# Side-chain changes in a minibinder against a yippee-like protein

A tyrosine on a helix, with a serine nearby, is the most distinctive residue of this site on Protein yippee-like from Pezizomycotina. Beside it runs a loop that offers both nonpolar and charged side chains.

Target sequence: MTAGTERPGEGLQQPTTLHQPSTSESARLSITMGLTYNIYLNSSRIYGCKNCKTHLSNHDDILSRNFRGQHGKAYLFDSVVNVTESEPNERNMTTGRHIVRDIHCRQCKETVGWKYDKAYEASEKYKEGKFILEAELLCTVT

Starting binder, 77 residues: MFEILGRELTREQAIKLLAYVPSYGGYDAPKEEEEKFYRIMVAHFSKFSDEEIARHAKHFAENPERKEKMRKFLESQ

Structure prediction before any mutation:
Amino acid sequence: MTAGTERPGEGLQQPTTLHQPSTSESARLSITMGLTYNIYLNSSRIYGCKNCKTHLSNHDDILSRNFRGQHGKAYLFDSVVNVTESEPNERNMTTGRHIVRDIHCRQCKETVGWKYDKAYEASEKYKEGKFILEAELLCTVT
Amino acid sequence: MFEILGRELTREQAIKLLAYVPSYGGYDAPKEEEEKFYRIMVAHFSKFSDEEIARHAKHFAENPERKEKMRKFLESQ
């Protein structure tokens, strides 16, 4: 039972074919992004990107584990690090209209969740400025 | 006073009901984590007008999962 069931809007990039990408999208993105630095978190319990272990947030920054995302469980975090944000996009969610930005691991570029820029319903405004990380895309880092 | 799911509630009780629904029942959440978020949500809903509280309680009851959480809260009162 979740209080804030949120599904990303229909505008999420869906992998539909695998043949394709003509050139290595990963190589092109790596070249265009250049060198980036990561912030290493300094706490007893850290969540990282499941794919590359880049630190994303502290356990203590979890505000709620009562959310759902595209991949099942999702956690609302007060802050995250080492992500890039997409352009803002309006989405109709089960809790109403929101403006969100997908967030991607800075190192490996995998989508890991989203940031709430705006909630139109007053009851949901507590989310503004906060982040969802999808639990299936996280790991604990020791 | 508010009438929610057949029960008459004070403003304080209605605020706690609205705050309860998003705060409890999360995946593997420790109780102290849920209580910390609950206090945030109580503060959040305490700023609402009576009309907003009533409107959001009605909207919560439209979702079956939320409605069941509301019933659990009311039964514990």

All structures and outcomes here are computed predictions, and none has been tested in the laboratory.

Target residues are labelled as such throughout, and all others belong to the binder. At the start, Phe37, Met41 and His44 of the binder's second helix surround target Tyr126, while Phe45, Phe48 and His56 meet target Ser123. The loop between the first two helices runs along target Arg65, Asn66 and Lys73.

## Tyr24His + Tyr27Asp

The Tyr24His + Tyr27Asp mutant underperforms the starting design in silico. His24 keeps the backbone hydrogen bond to target Asn66. Asp27 still rests against target Lys73 but loses the main-chain hydrogen bond to target Arg65. The Asp28 salt bridge to target Lys73 and the Ala29 contact with target Arg65 also disappear, suggesting that the loop sits less well despite its added complementary charge.

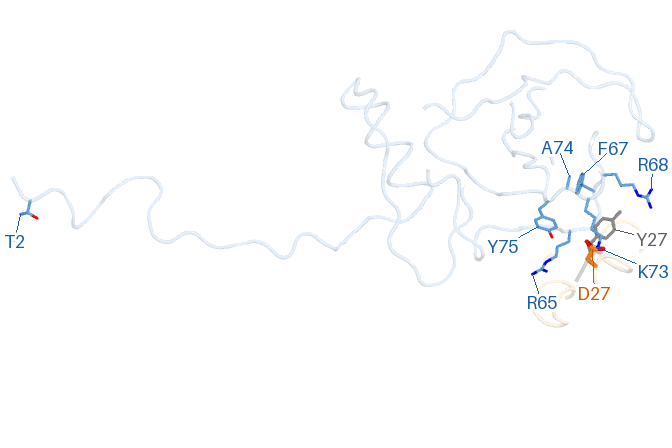
Tyr27Asp near target Arg65 and Lys73, with the old side chain gray, the new one orange and target residues blue. Here and below, any dashes link polar atoms that lie close in one sampled model; the text counts only contacts that most of the models share.

## Gly26Gln + Tyr27Gln

Gly26Gln + Tyr27Gln is predicted to impair binding severely. Originally, Gly26 grazes target Arg65 and Asn66, and Tyr27 lies against target Lys73. The mutant cannot be placed reliably. Glutamine has neither glycine's backbone freedom nor tyrosine's flat ring, and either loss could matter.

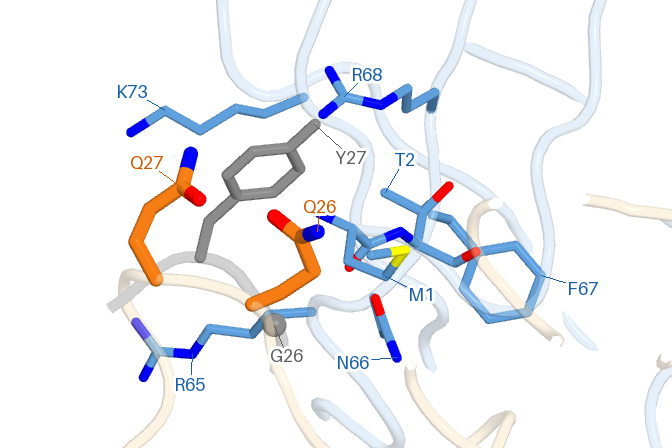
Gly26Gln and Tyr27Gln overlaid on the earlier pose, beside target Arg65, Asn66 and Lys73.

## Glu33Pro + Phe37Tyr + Arg55Lys

Together, Glu33Pro + Phe37Tyr + Arg55Lys is expected to hurt greatly, and no dependable arrangement emerges. In the starting design, Glu33 forms a salt bridge with target Arg65, Arg55 forms one with target Glu121, and Phe37 nestles against target Leu63, Ser64 and Tyr126. Proline removes a charge and may distort the second helix, but the effects of the three changes cannot be separated.

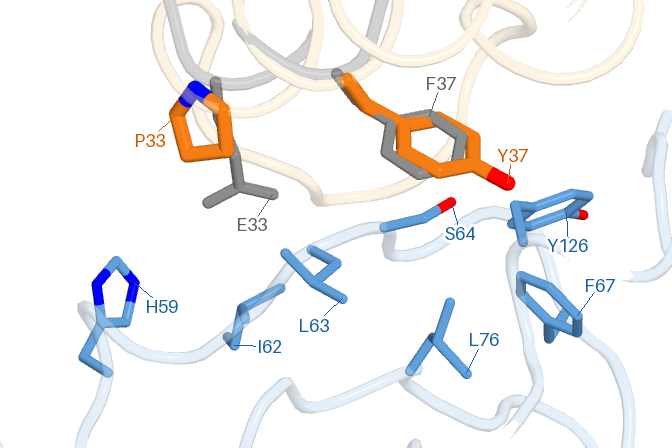
Glu33Pro and Phe37Tyr superimposed on the earlier pose, near target Ile62, Leu63 and Tyr126.

## Phe37Arg

Phe37Arg alone is predicted to destabilize the complex greatly, leaving the binder's position uncertain. The phenyl ring spans both parts of the site, from target Leu63 and Ser64 to target Tyr126. A flexible, charged arginine is probably costly to bury there.

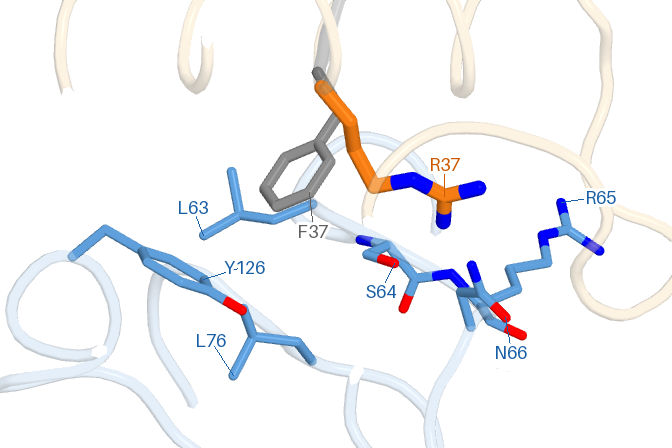
Phe37Arg laid over the earlier pose, among target Leu63, Ser64 and Tyr126.

## Tyr27Asn + Phe45Leu

With Tyr27Asn + Phe45Leu, the binder underperforms by a wide margin in silico and has no trustworthy placement. Two rings are removed, one from target Lys73 and one from target Ser123. The smaller replacements may cover these surfaces poorly, though neither can be blamed individually.

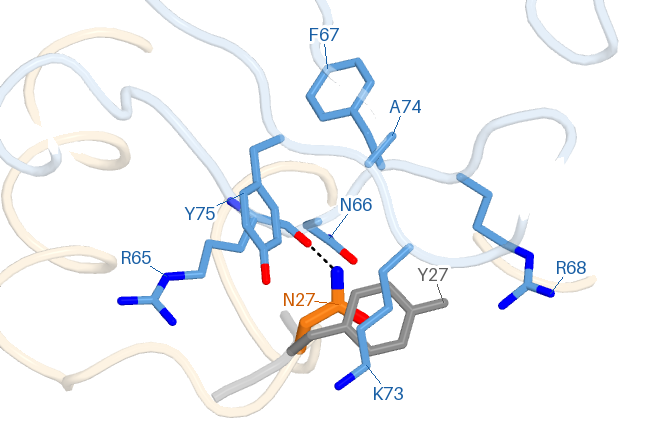
Tyr27Asn beside target Arg65, Asn66 and Lys73.

## Tyr27Gly

Tyr27Gly is expected to hurt. The packing against target Lys73 and the main-chain bond to target Arg65 give way to a faint contact with target Asn66. The binder shifts, Ser23 takes over from Tyr24 in hydrogen bonding to target Asn66, and Glu33 no longer packs against target Arg65. Since glycine can also make backbone bonds, the tyrosine side chain probably helps hold the loop in position.

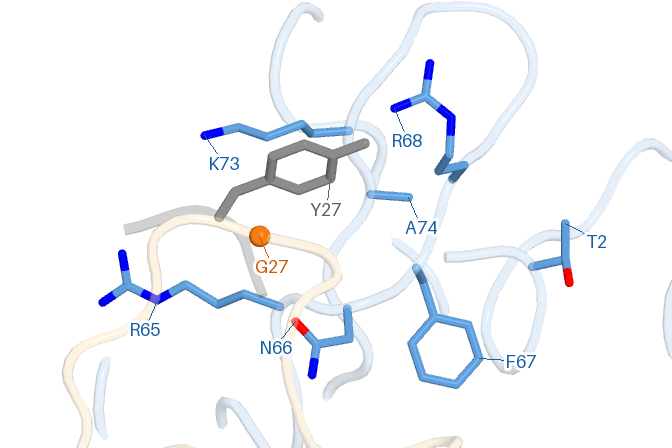
Tyr27Gly with target Arg65, Asn66 and Lys73.

## Gly25Phe + Asp28Met

Gly25Phe + Asp28Met is predicted to impair binding sharply, and the docking becomes uncertain. Gly25 originally brushes target Asn66, while Asp28 makes a backbone hydrogen bond to target Arg65 and a salt bridge with target Lys73. Methionine cannot form that bridge, and a bulky ring at position 25 may strain the loop.

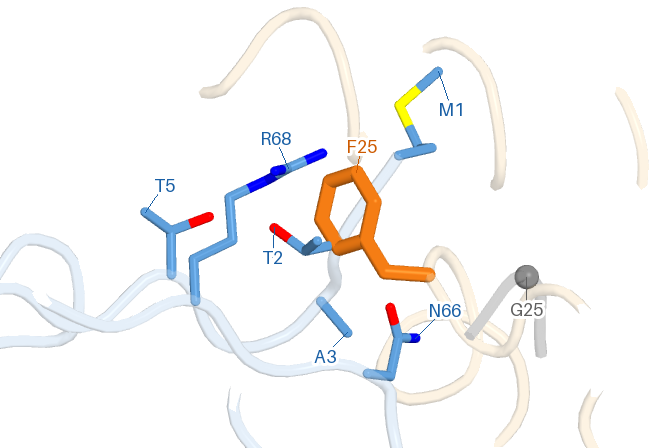
Gly25Phe overlaid on the earlier pose, near target Asn66 and Arg68.

## Ser23Gly + Lys36Arg

In silico, Ser23Gly + Lys36Arg underperforms badly and yields no reliable complex. The old contacts do not explain this, as Ser23 only skims target Asn66 and Lys36 has no consistent partner. One possibility is that glycine loosens the first helix.

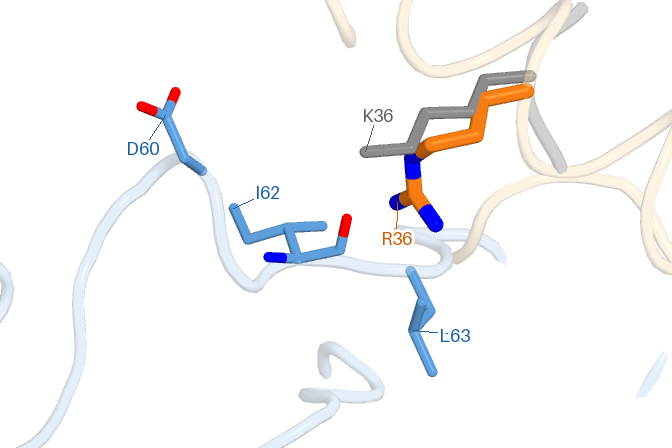
Lys36Arg placed on the earlier pose, near target Asp60, Ile62 and Leu63.

## Asp28Glu

Asp28Glu is predicted to destabilize the complex, and the binder's placement is unresolved. Glutamate keeps the charge but adds a methylene group, which in this setting may disturb the salt bridge to target Lys73 or the backbone bond to target Arg65.

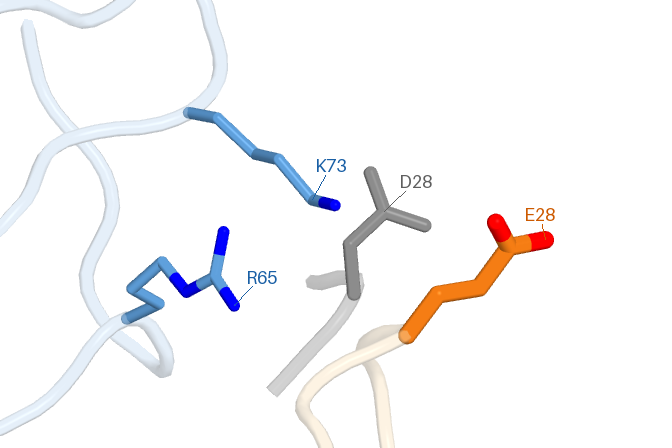
Asp28Glu beside target Arg65 and Lys73.

## Pro22Leu + Asp28Glu + His59Leu

Pro22Leu + Asp28Glu + His59Leu is predicted to improve binding and becomes the best design so far. Position 22 trades a backbone hydrogen bond to target Asn66 for packing against target Tyr126. Glu28 loses the aspartate's bonds and only grazes target Arg65, while Leu59 lightly meets target Glu121, where histidine had no steady contact. Ser23 and Gly26 replace Tyr24 as backbone partners of target Asn66, and Phe60 reaches target Ser123.

Because Asp28Glu alone is unfavorable, the gain plausibly involves one or both leucines. All three changes carry forward.

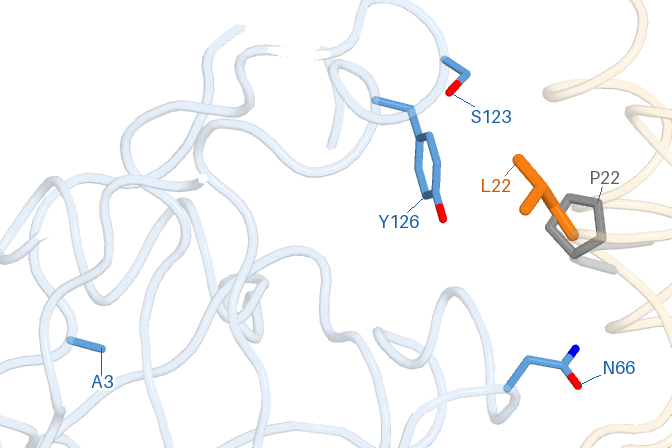
Pro22Leu near target Asn66, Ser123 and Tyr126.

## Leu22Asp + Tyr27Glu

Relative to the best design so far, Leu22Asp + Tyr27Glu is expected to hurt severely, with no convincing bound arrangement. Leu22 had rested on target Tyr126, and Tyr27 on target Lys73. Carboxylates probably substitute poorly for these packing surfaces, even beside a lysine.

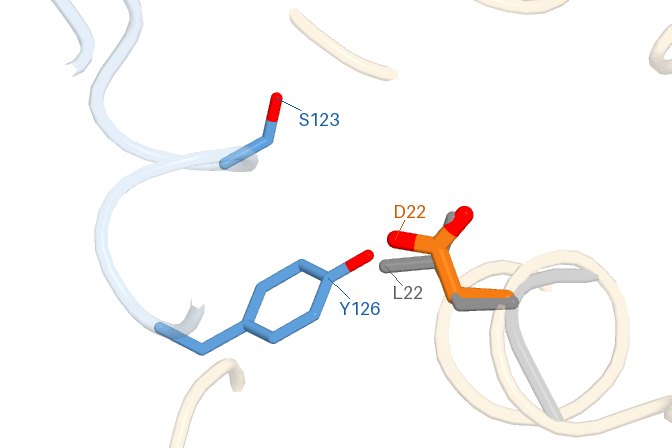
Leu22Asp superimposed on the earlier pose, by target Ser123 and Tyr126.

## His44Phe

His44Phe is predicted to stabilize the complex greatly and is kept in the best design so far. Histidine's hydrogen bond to the backbone of target Ser123 is replaced by packing against target Ser123, Lys125 and Tyr126. A likely reading is that a nonpolar group suits this spot better than a polar ring, whose hydrogen bond may not repay the cost of shedding water.

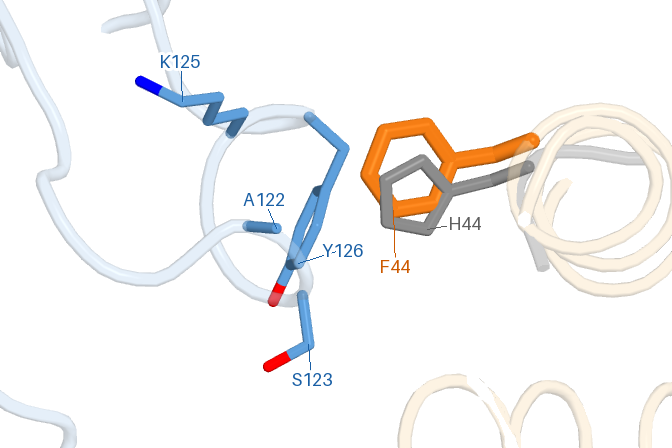
His44Phe against target Ser123, Lys125 and Tyr126.

## Ile40Met

The Ile40Met mutant underperforms heavily in silico. Isoleucine has no lasting target contact, and methionine just reaches target Leu63. Elsewhere, Glu28 gains a salt bridge with target Lys73, but packing is lost between Tyr27 and target Lys73, Glu33 and target Ile62, and His56 and target Glu121. Ile40 may therefore support the interface indirectly.

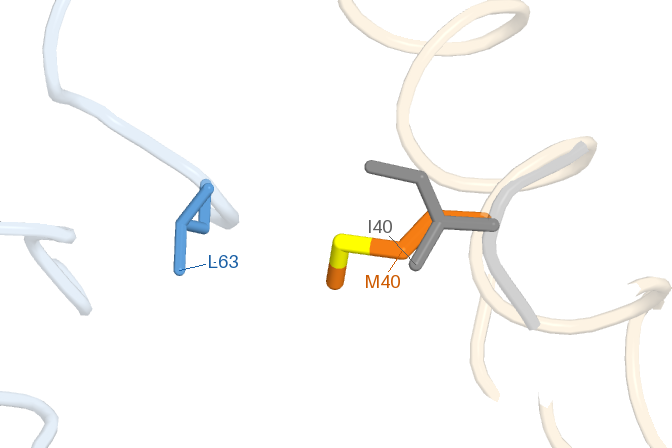
Ile40Met next to target Leu63.

## Leu22Met + Gly25Ala + Phe48Tyr

Leu22Met + Gly25Ala + Phe48Tyr is predicted to impair binding greatly, and its docked geometry is unreliable. Beforehand, Leu22 contacts target Tyr126, Gly25 skims target Asn66, and Phe48 covers target Ala122 and Ser123. The longer chain, added methyl or added hydroxyl could each upset a close fit.

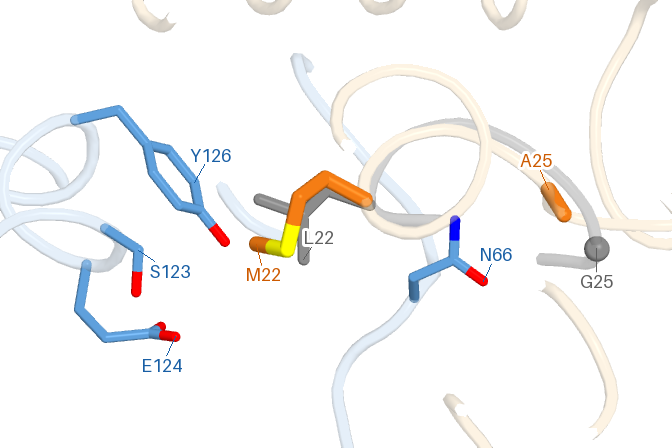
Leu22Met and Gly25Ala laid over the earlier pose, near target Asn66 and Tyr126.

## Tyr24Phe + His56Ser

Tyr24Phe + His56Ser outperforms the best design so far in silico, and both changes carry forward. Either ring at position 24 only brushes target Asn66. His56 had packed against and hydrogen bonded to target Glu121 and Ser123, whereas serine retains just a light touch on the latter. These contacts do not account for the gain, and neither change can be credited alone.

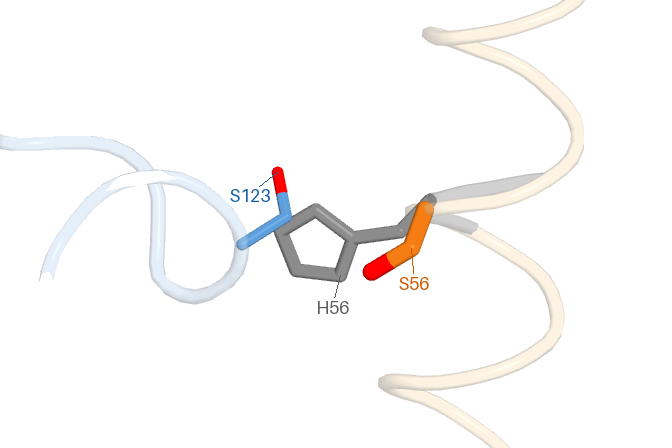
His56Ser beside target Ser123, with the old binder overlaid on the new pose.

## Phe24Tyr + Ala29Asp + Ser56His

Phe24Tyr + Ala29Asp + Ser56His is expected to hurt considerably. Tyr24 still grazes target Asn66, His56 recovers its bonds to target Glu121 and Ser123, and Asp29 loses alanine's contact with target Arg65. Tyr27 now leans on that arginine, and Glu28 gains salt bridges with target Arg65 and Lys73, but Glu33 leaves target Ile62 and Phe44 leaves target Lys125. The added polar bonds apparently do not compensate. With two reversions alongside it, the share due to Ala29Asp is uncertain.

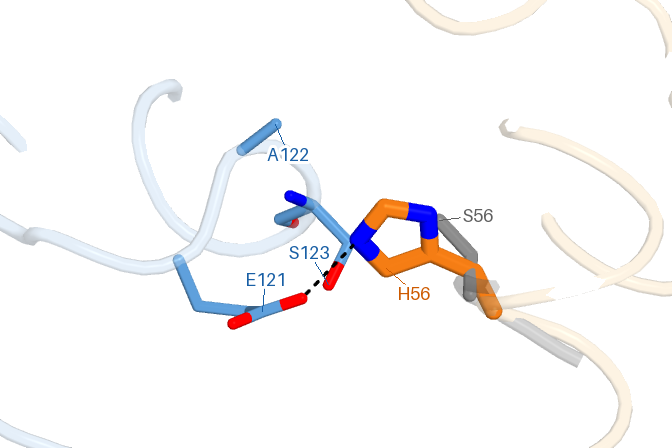
Ser56His near target Glu121, Ala122 and Ser123.

## Glu65Asp

Glu65Asp leaves predicted binding about the same and is not kept. The shorter side chain, on the fourth helix, loses the salt bridge with target Arg68, which suggests that this pairing contributes little.

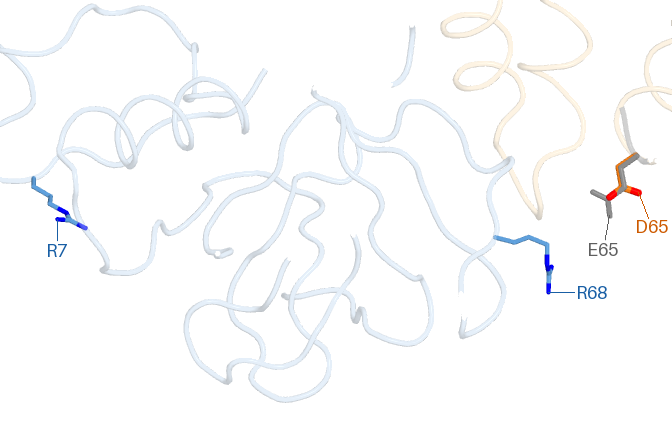
Glu65Asp with target Arg7 and Arg68.

## Phe44Val

Phe44Val roughly matches the best design so far in silico, so phenylalanine stays. Valine makes no steady target contact, giving up the packing against target Ser123, Lys125 and Tyr126. The earlier gain from His44Phe may thus owe more to removing histidine than to adding a phenyl ring.

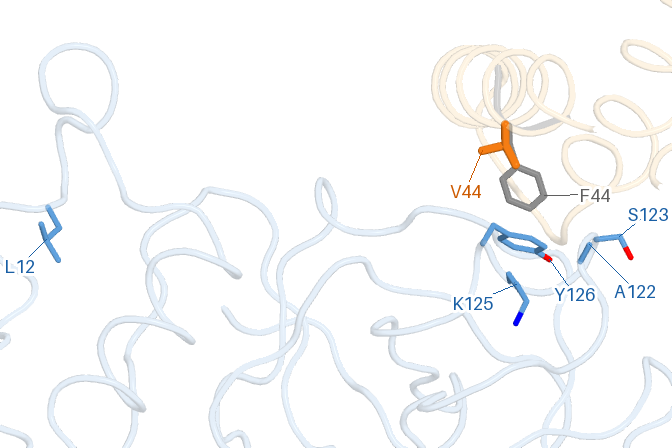
Phe44Val near target Ser123, Lys125 and Tyr126.

## The resulting design

The overall best design carries Pro22Leu + Tyr24Phe + Asp28Glu + His44Phe + His56Ser + His59Leu. It far outperforms the start in silico, and its interface is modelled with confidence.

Final sequence: MFEILGRELTREQAIKLLAYVLSFGGYEAPKEEEEKFYRIMVAFFSKFSDEEIARSAKLFAENPERKEKMRKFLESQ

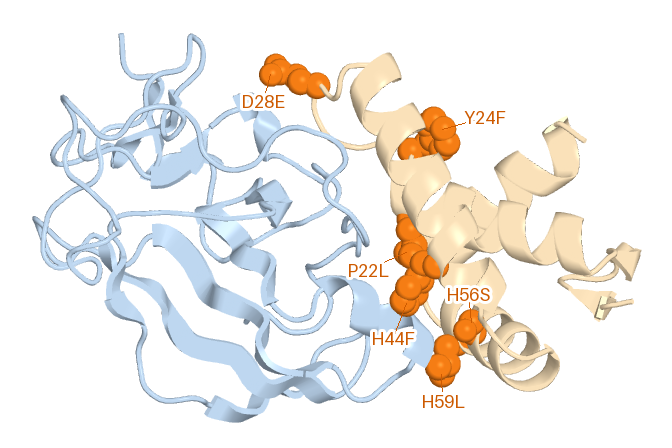
The whole final complex, with the target pale blue, the binder pale orange and side chains that differ from the start as orange spheres.

## What this target wants from a binder

The predictions favor a nonpolar surface around target Tyr126 and Ser123. Leu22, Phe37 and Met41 meet the tyrosine, while Phe45, Phe48 and Phe60 cover the serine. Of these, only Phe37 is tested alone, and arginine there is strongly disfavored. Position 44 favors a nonpolar residue over histidine, with phenylalanine and valine about equal.

Along target Arg65, Asn66 and Lys73, the predictions favor a loop that offers backbone hydrogen bonds and keeps tyrosine at position 27. Retaining Gly25, Gly26, Ala29 and the Glu33 salt bridge to target Arg65 also looks prudent, although that evidence comes from combined changes. Isoleucine is preferred to methionine at position 40, despite making no steady contact.

The main things to avoid are charges in place of packing residues and, more tentatively, larger side chains at the loop glycines. Extra polar contacts are a poor guide to predicted binding here, since the Glu65 salt bridge appears dispensable and the best design does without the hydrogen bonds of His56.